Mutating a nanobody against a universal stress protein

The starting design was a nanobody that sat against a universal stress protein from Roseobacteraceae, using its three CDR loops and part of its framework. All structures and binding effects described here were predicted by a model, and none was measured in an experiment.

Target sequence: MFKNILLPVDIEHPESWAKSLPMAVELAGTTGTLHLLGVVHDIGSAWVAQSLPRDFEATSLQMMKTRLKELAAQELPQDLSVKTHVGHGHIAERILMMADSVGADLIVIAALHSDDLRTLMVGSNSGKVVRHAKIPVLTVR

Starting nanobody: QVQLQESGGGLVQAGGSLRLSCAASGSISSSLVMGWYRQAPGKQREFVAISIKDSTAYAGSVKGRFTISRDNAKNTVYLQMNSLEPEDTAVYYCNVGQKKVEYWGQGTQVTVSA

Predicted structure:
């Protein structure tokens, strides 16, 4: 079993975590810690970014943190060690950096495709994570 | 209780192949996690591969050379080991988990000669 499991989630798309969450719980066993990560994607256009409120990034990160804590409370066993993390930037890069930061020994990531806004979904980044991770990656389909 | 029966180890020359198997019996649930660990002399036991439902993960040192597979009807997990290197020499342990309880096989020796 694993000691520190990183589970990136796309909080707006339950298919990114519905199958992988129970698997990660089993793999953590009684002594492992599950690390939930939500990534707020970078705004790719500078003129679009200028149109947003000045506190948009901070507000987005706080909303993500709150949603992750709610997900953990609602879906995870009470006796599981769980930590929640937020990041801002490119999804695959933030996943890999967080895995290093928390000392993860496994990444569990959904490998889903959707037709809309693919760059905002965790699953669409699974190939980049698999290619660049220095630890095992469990790809959930 | 879950009982494990491992087989398939042995001596092989570098570049060769072996296939390990591990059959689980007893009180088996549908959420059985099955995998392989190994321990070389003087080293800590390390992760090799794991299978849960239709998903797999591998240690970086074996990715592309080893393939884990399972037969759920028989509750048996396999490890196909190709392109074996002397560094792969170790005792290989079947590891099985369900309902947060782990079970370990007794281990099978794999020896890869230069």
């Amino acid at each position: 079993m694993f000691k520190n499991i990183l589970l990136p989630v796309d909080i707006e798309h339950p298919e990114s975590w519905a199958k992988s969450l129970p698997m990660a719980v089993e793999l953590a066993g009684t002594t492992g810690t599950l690390h939930l990560l939500g990534v707020v994607h970078d705004i790719g256009s500078a003129w679009v970014a200028q149109s947003l409120p000045r506190d948009f990034e901070a507000t987005s990160l706080q909303m993500m943190k709150t949603r992750l804590k709610e997900l953990a409370a609602q879906e995870l066993p009470q006796d599981l060690s769980v930590k929640t993390h937020v990041g801002h930037g490119h999804i695959a890069e933030r996943i890999l950096m967080m895995a290093d930061s928390v000392g993860a020994d496994l990444i569990v990531i959904a490998a889903l495709h959707s037709d809309d806004l693919r760059t905002l979904m965790v699953g669409s980044n699974s190939g980049k994570v698999v290619r660049h991770a220095k630890i095992p990656v469990l790809t959930v389909r | 209780q879950v009982q494990l029966q491992e087989s398939g180890g042995g001596l092989v020359q570098a570049g060769g192949s072996l296939r390990l198997s591990c059959a689980a019996s007893g009180s088996i649930s549908s959420s059985l996690v099955m995998g392989w660990y190994r321990q070389a002399p003087g080293k800590q036991r390390e992760f090799v591969a794991i299978s849960i439902k239709d998903s797999t993960a591998y240690a970086g040192s074996v990715k592309g050379r080893f393939t884990i597979s399972r037969d759920n009807a028989k509750n048996t997990v396999y490890l196909q080991m190709n392109s074996l290197e002397p560094e792969d020499t170790a005792v290989y342990y079947c590891n099985v988990g369900q309902k947060k309880v782990e079970y370990w096989g007794q281990g099978t020796q794999v020896t890869v000669s230069a």

Residues are numbered sequentially along each chain, not by an antibody scheme. In the nanobody's CDR2, Ile52 lay against the target's Met23, Leu27 and Leu138, flanked by Ile50 on Leu27 and Lys53 on Met23. Ser55 and Ala57 rested on Leu138, in a target strand, and Ser55 also hydrogen-bonded to the backbone of the adjacent Thr139. Val33 of CDR1 met target Leu27.

Framework Phe47 covered the target's Phe2 and Pro136, while framework Tyr37 and CDR3 Glu102 hydrogen-bonded to the backbone of target Met1. Lys100 of CDR3 touched target Thr30 and formed a salt bridge with Asp79. Each variant was compared with its parent, the best design up to that point.

The predicted effect of I50L+S55L on affinity was strongly detrimental. The model could no longer place the nanobody with confidence. Leucine reshaped the side chain facing target Leu27 and, at position 55, replaced a small hydrogen-bond donor with a bulky group. Either change could have been responsible, and neither was kept.

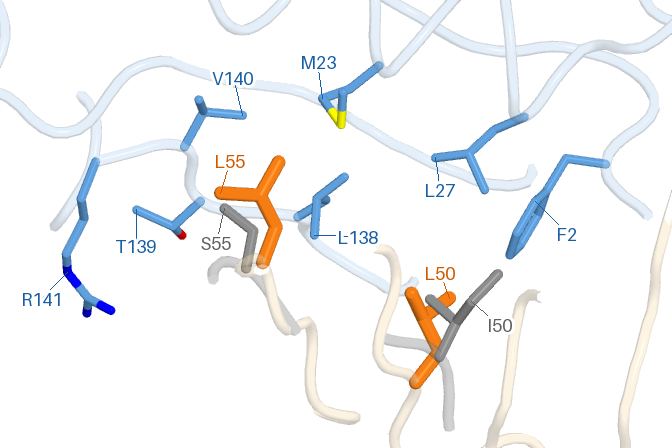
I50L+S55L near target Leu27, Leu138 and Thr139, with old side chains in gray, new ones in orange and target residues in blue. Each close-up shows one of several predicted models, with close polar atoms joined by dashes; the discussion ignores those that don't recur across predictions.

I50R+I52F could be thought of as a large downgrade to predicted binding. No reliable pose emerged. Both isoleucines had touched target Leu27, so a charge and an aromatic ring may have been hard to accommodate on that nonpolar surface, although their effects could not be separated.

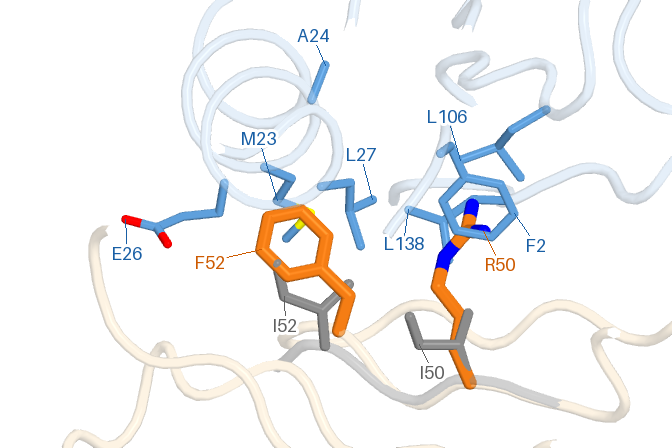
I50R+I52F laid onto the parent's pose, near target Met23, Leu27 and Leu138.

I52S greatly weakened modelled binding to the target. The nanobody's position became uncertain. Serine is short and polar, and probably could not replace the hydrocarbon bridge that Ile52 made between the target's helix, at Met23 and Leu27, and its strand, at Leu138.

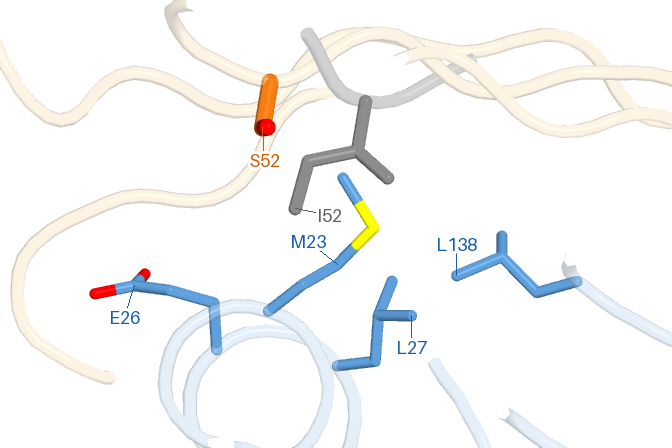
I52S among target Met23, Glu26, Leu27 and Leu138.

The expected effect of G97D on affinity was severely detrimental. Gly97 in CDR3 had only grazed target Met1, yet the variant gave no dependable complex. Aspartate may have lacked room there, or the loop may have needed the backbone freedom of glycine.

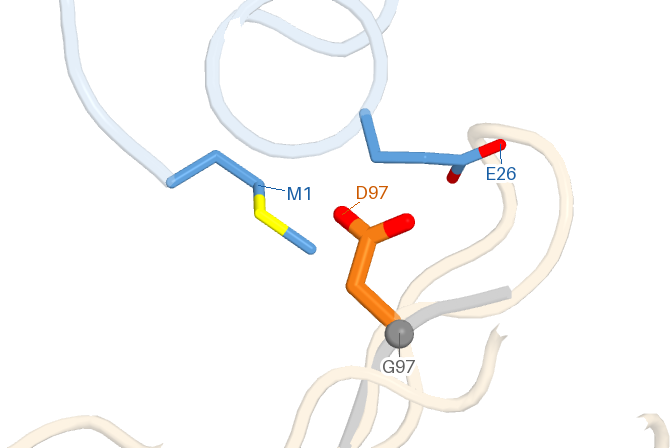
G97D laid onto the parent's pose, with target Met1 and Glu26.

I52T+S55T amounted to a major downgrade in computed binding, and left the arrangement of the complex in doubt. Threonine kept the branching of Ile52 but offered less hydrocarbon to target Met23, Leu27 and Leu138. At position 55 it added a methyl group beside the target strand. Lost packing, crowding or both could have explained the result.

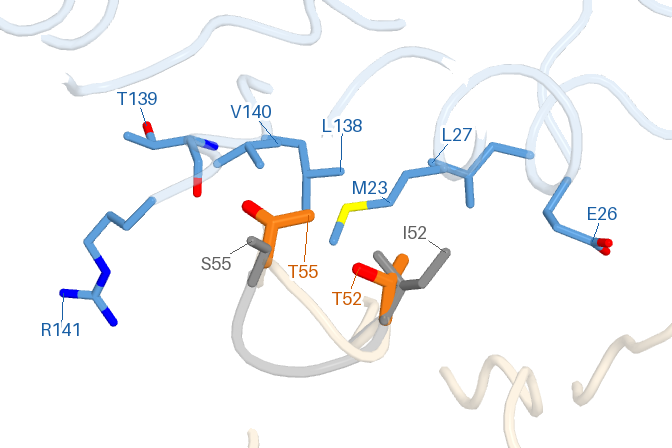
I52T+S55T laid onto the parent's pose, near target Met23, Leu27, Leu138 and Thr139.

L32S strengthened predicted binding, and this variant became the parent. Neither leucine nor serine at this CDR1 position held a lasting contact with the target. The neighbouring Val33 gained contact with target Glu26, while Ile50 lost target Leu27 and Lys53 lost target Met23. The benefit was presumably indirect, perhaps a change in how the loop settled.

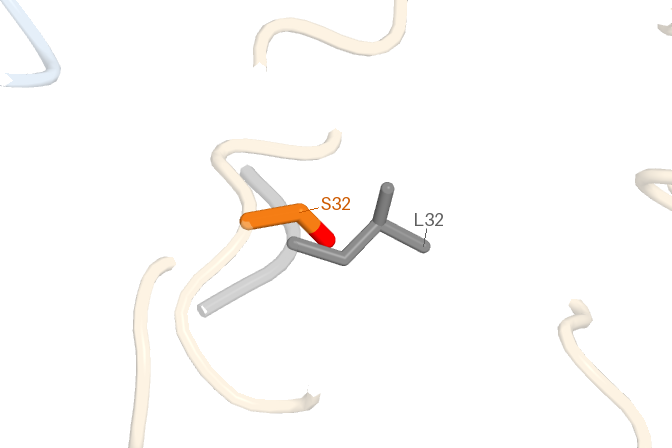
L32S, with no target residue close enough to be drawn.

For S55F, the computed effect on affinity was sharply detrimental. The model found no convincing placement for the variant. Phenylalanine lacked the hydroxyl that had bonded to target Thr139, and it put a large ring where serine had fitted against Leu138. Together with the earlier leucine and threonine variants, this suggested limited space beside the strand.

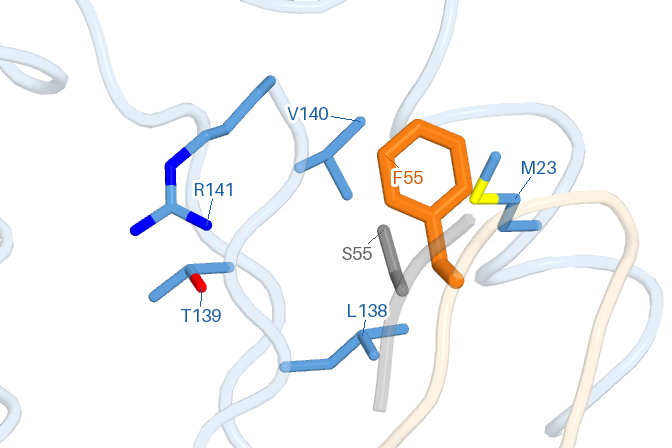
S55F beside target Leu138, Thr139 and Arg141.

D54Y counted as a steep downgrade to expected binding. The nanobody's Asp54 had no persistent target contact, so the contacts did not explain why the pose became unreliable. Aspartate often stabilizes tight turns, and it may have helped to shape CDR2.

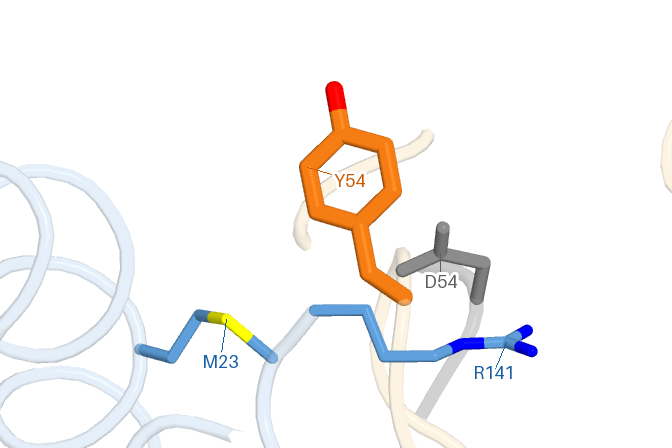
D54Y laid onto the parent's pose, with target Met23 and Arg141.

V33T markedly weakened predicted binding. Val33 had touched both Glu26 and Leu27 of the target helix, whereas threonine kept only Leu27. Ile50 and Lys53 recovered their original contacts, but this did not compensate. Because threonine is almost the same shape as valine, the likely cost was a hydroxyl group in nonpolar surroundings.

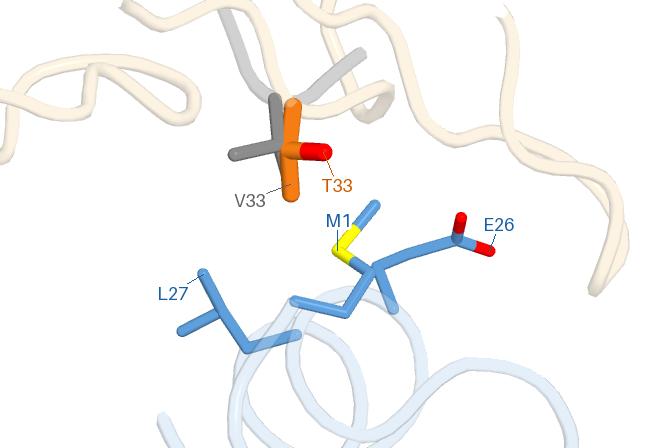
V33T near target Met1, Glu26 and Leu27.

The modelled effect of Q98R on affinity was detrimental. Glutamine and arginine at this CDR3 position both merely brushed target Glu26, and the added positive charge formed no salt bridge with it. The contacts offered no clear reason for the decline.

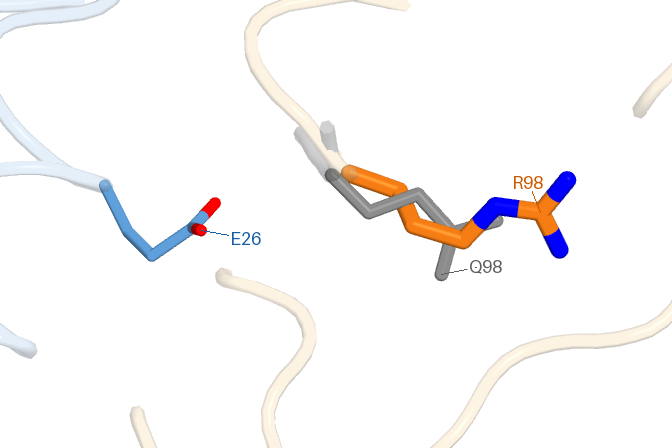
Q98R beside target Glu26.

S55A could be regarded as an upgrade to predicted binding, and it joined L32S in the parent. Alanine stayed against target Leu138 but gave up the hydrogen bond to the Thr139 backbone, while the nanobody's Lys53 regained target Met23. The hydrogen bond was thus dispensable, perhaps because it did not repay the cost of taking a hydroxyl out of water. Small size seemed to matter more, since every variant with a larger residue here had fared badly.

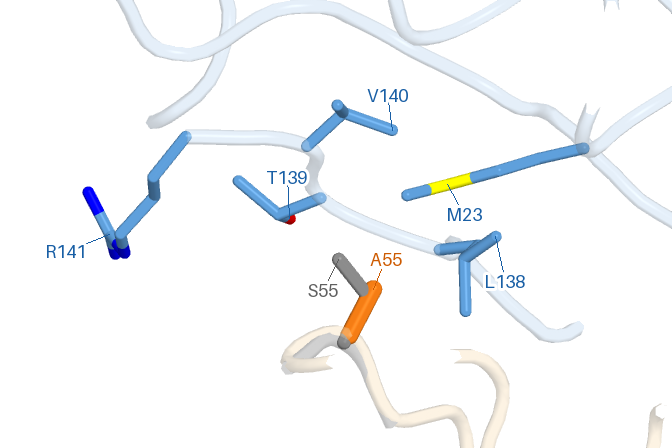
S55A beside target Met23, Leu138 and Thr139.

A57S+K100Y severely weakened computed binding, and no trustworthy complex was obtained. Serine introduced polarity where Ala57 had rested on target Leu138, and tyrosine removed the charge that had paired Lys100 with target Asp79. Either loss was a plausible cause.

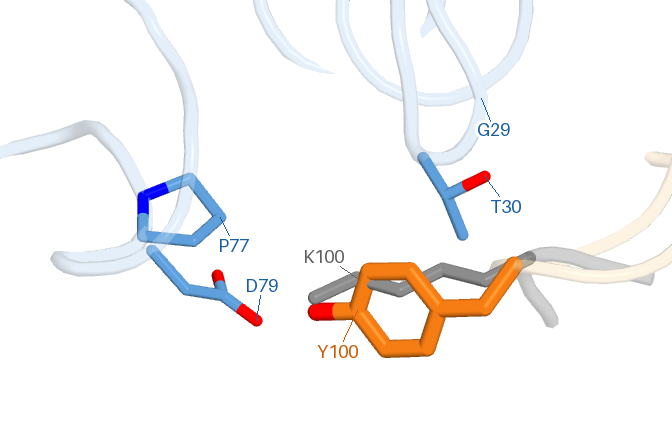
K100Y laid onto the parent's pose, near target Gly29, Thr30, Pro77 and Asp79.

For I52M, the expected effect on affinity was strongly detrimental. In this parent, Ile52 touched target Met23, Glu26 and Leu138. Methionine kept the first two but exchanged Leu138 for Leu27, so that it met only the helix. CDR3 Lys99 gained a backbone hydrogen bond to target Glu26, while Val33 lost its contact with that residue and Lys53 lost target Met23. Being hydrophobic was apparently insufficient, and the branched shape of isoleucine may have been needed to reach helix and strand together.

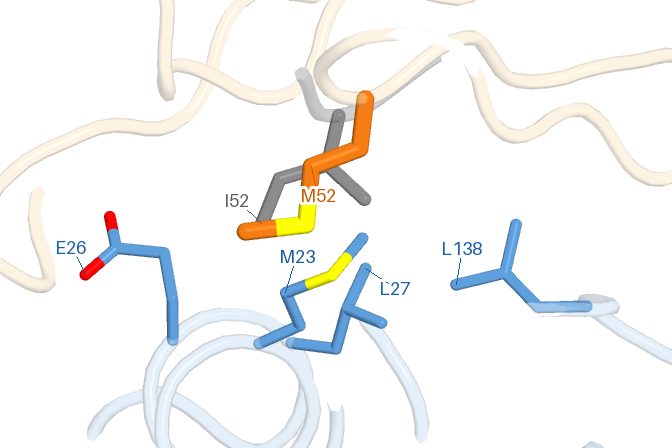
I52M among target Met23, Glu26, Leu27 and Leu138.

A57F represented a large downgrade to modelled binding. The nanobody no longer had a well-defined position. Ala57 had lain directly on target Leu138, and a space that suited a methyl group probably could not hold an aromatic ring.

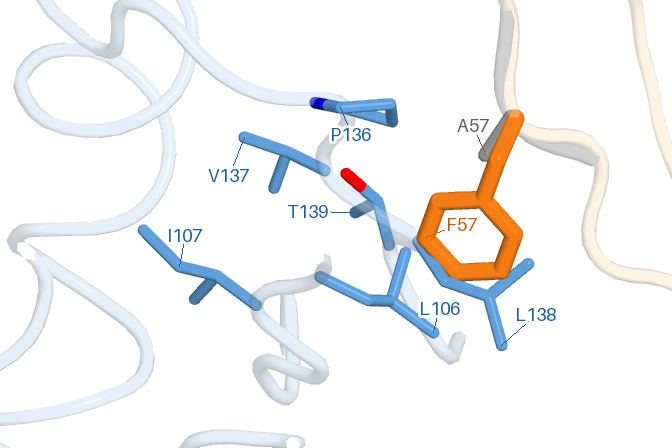
A57F laid onto the parent's pose, near target Leu106, Pro136, Val137 and Leu138.

K53E+T56E strengthened predicted binding, and both mutations were carried forward. Glu53 lay on target Met23 as lysine had, and Glu56, like threonine, only skimmed target Val137, Leu138 and Thr139. These unchanged contacts did not account for the gain. A more negative CDR2 may have suited nearby positive groups such as target Lys19, but no new salt bridge appeared, and neither mutation was tried alone.

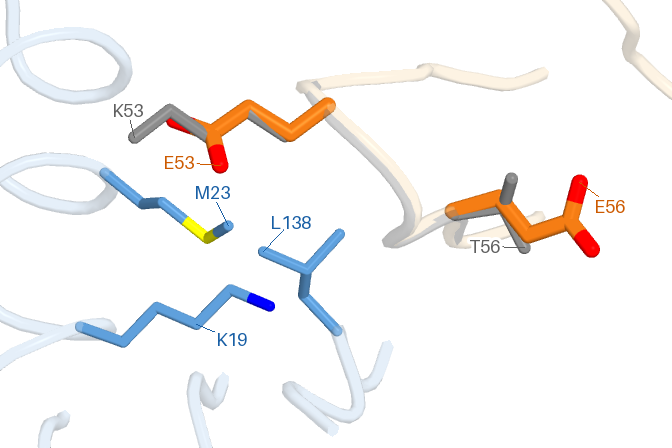
K53E+T56E near target Lys19, Met23 and Leu138.

The computed effect of V33A+K100R on affinity was beneficial, and both mutations were kept. Val33 had pressed against target Met1, Glu26 and Leu27, whereas alanine made only light contact with the latter two. Arg100 retained the salt bridge to target Asp79 and exchanged Thr30 for Val25 and Gly29. It also hydrogen-bonded to the Gly29 backbone and, through its own backbone, to target Glu26. Elsewhere, Ile50 and Ile52 regained target Leu27, and Gln98 added a backbone hydrogen bond to target Glu26. The smaller alanine may have let the loops settle closer, while arginine's broad charged group could serve two partners at once, but the credit could not be divided.

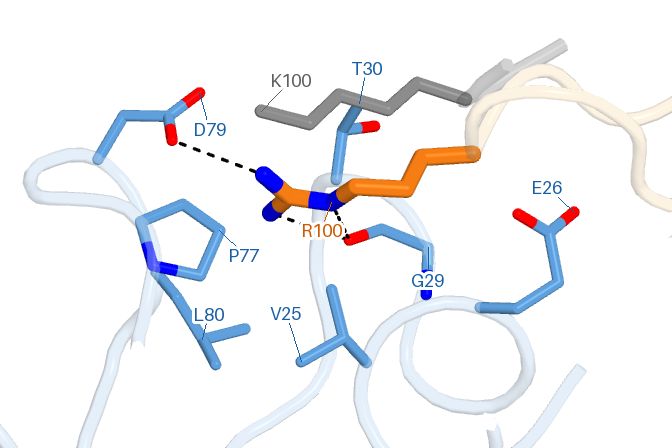
K100R among target Val25, Glu26, Gly29, Thr30 and Asp79.

This last variant, L32S+V33A+K53E+S55A+T56E+K100R, was the best overall. Its interface was modelled with confidence, and its predicted binding was far better than that of the starting design.

Final nanobody: QVQLQESGGGLVQAGGSLRLSCAASGSISSSSAMGWYRQAPGKQREFVAISIEDAEAYAGSVKGRFTISRDNAKNTVYLQMNSLEPEDTAVYYCNVGQKRVEYWGQGTQVTVSA

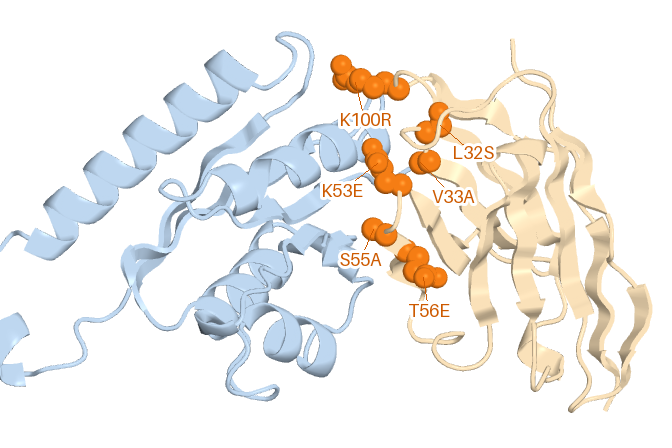
The whole final complex, with the target in pale blue, the nanobody in pale orange and the side chains that differ from the start as orange spheres.

Against this target, the predictions favored a closely fitted nonpolar centre. Ile52 spanned the target's Met23, Leu27 and Leu138, with Ile50 beside it on target Phe2 and Leu27, and small alanines at positions 55 and 57 lay on target Leu138. Phe47, Tyr37 and Glu102 held the target's N-terminus in both the starting and final designs, although they were never varied.

Around that centre, the predictions favored a positive residue at position 100 to pair with target Asp79, best as arginine combined with Ala33, and a CDR3 whose backbone at positions 98 to 100 could hydrogen-bond to target Glu26. They also preferred serine at 32 and the pair of glutamates at 53 and 56. They argued against bulk at 55 or 57, replacing Ile52, a polar threonine at 33 and arginine at 98. Asp54 and Gly97 were likewise better left alone, even though they made little or no contact with the target.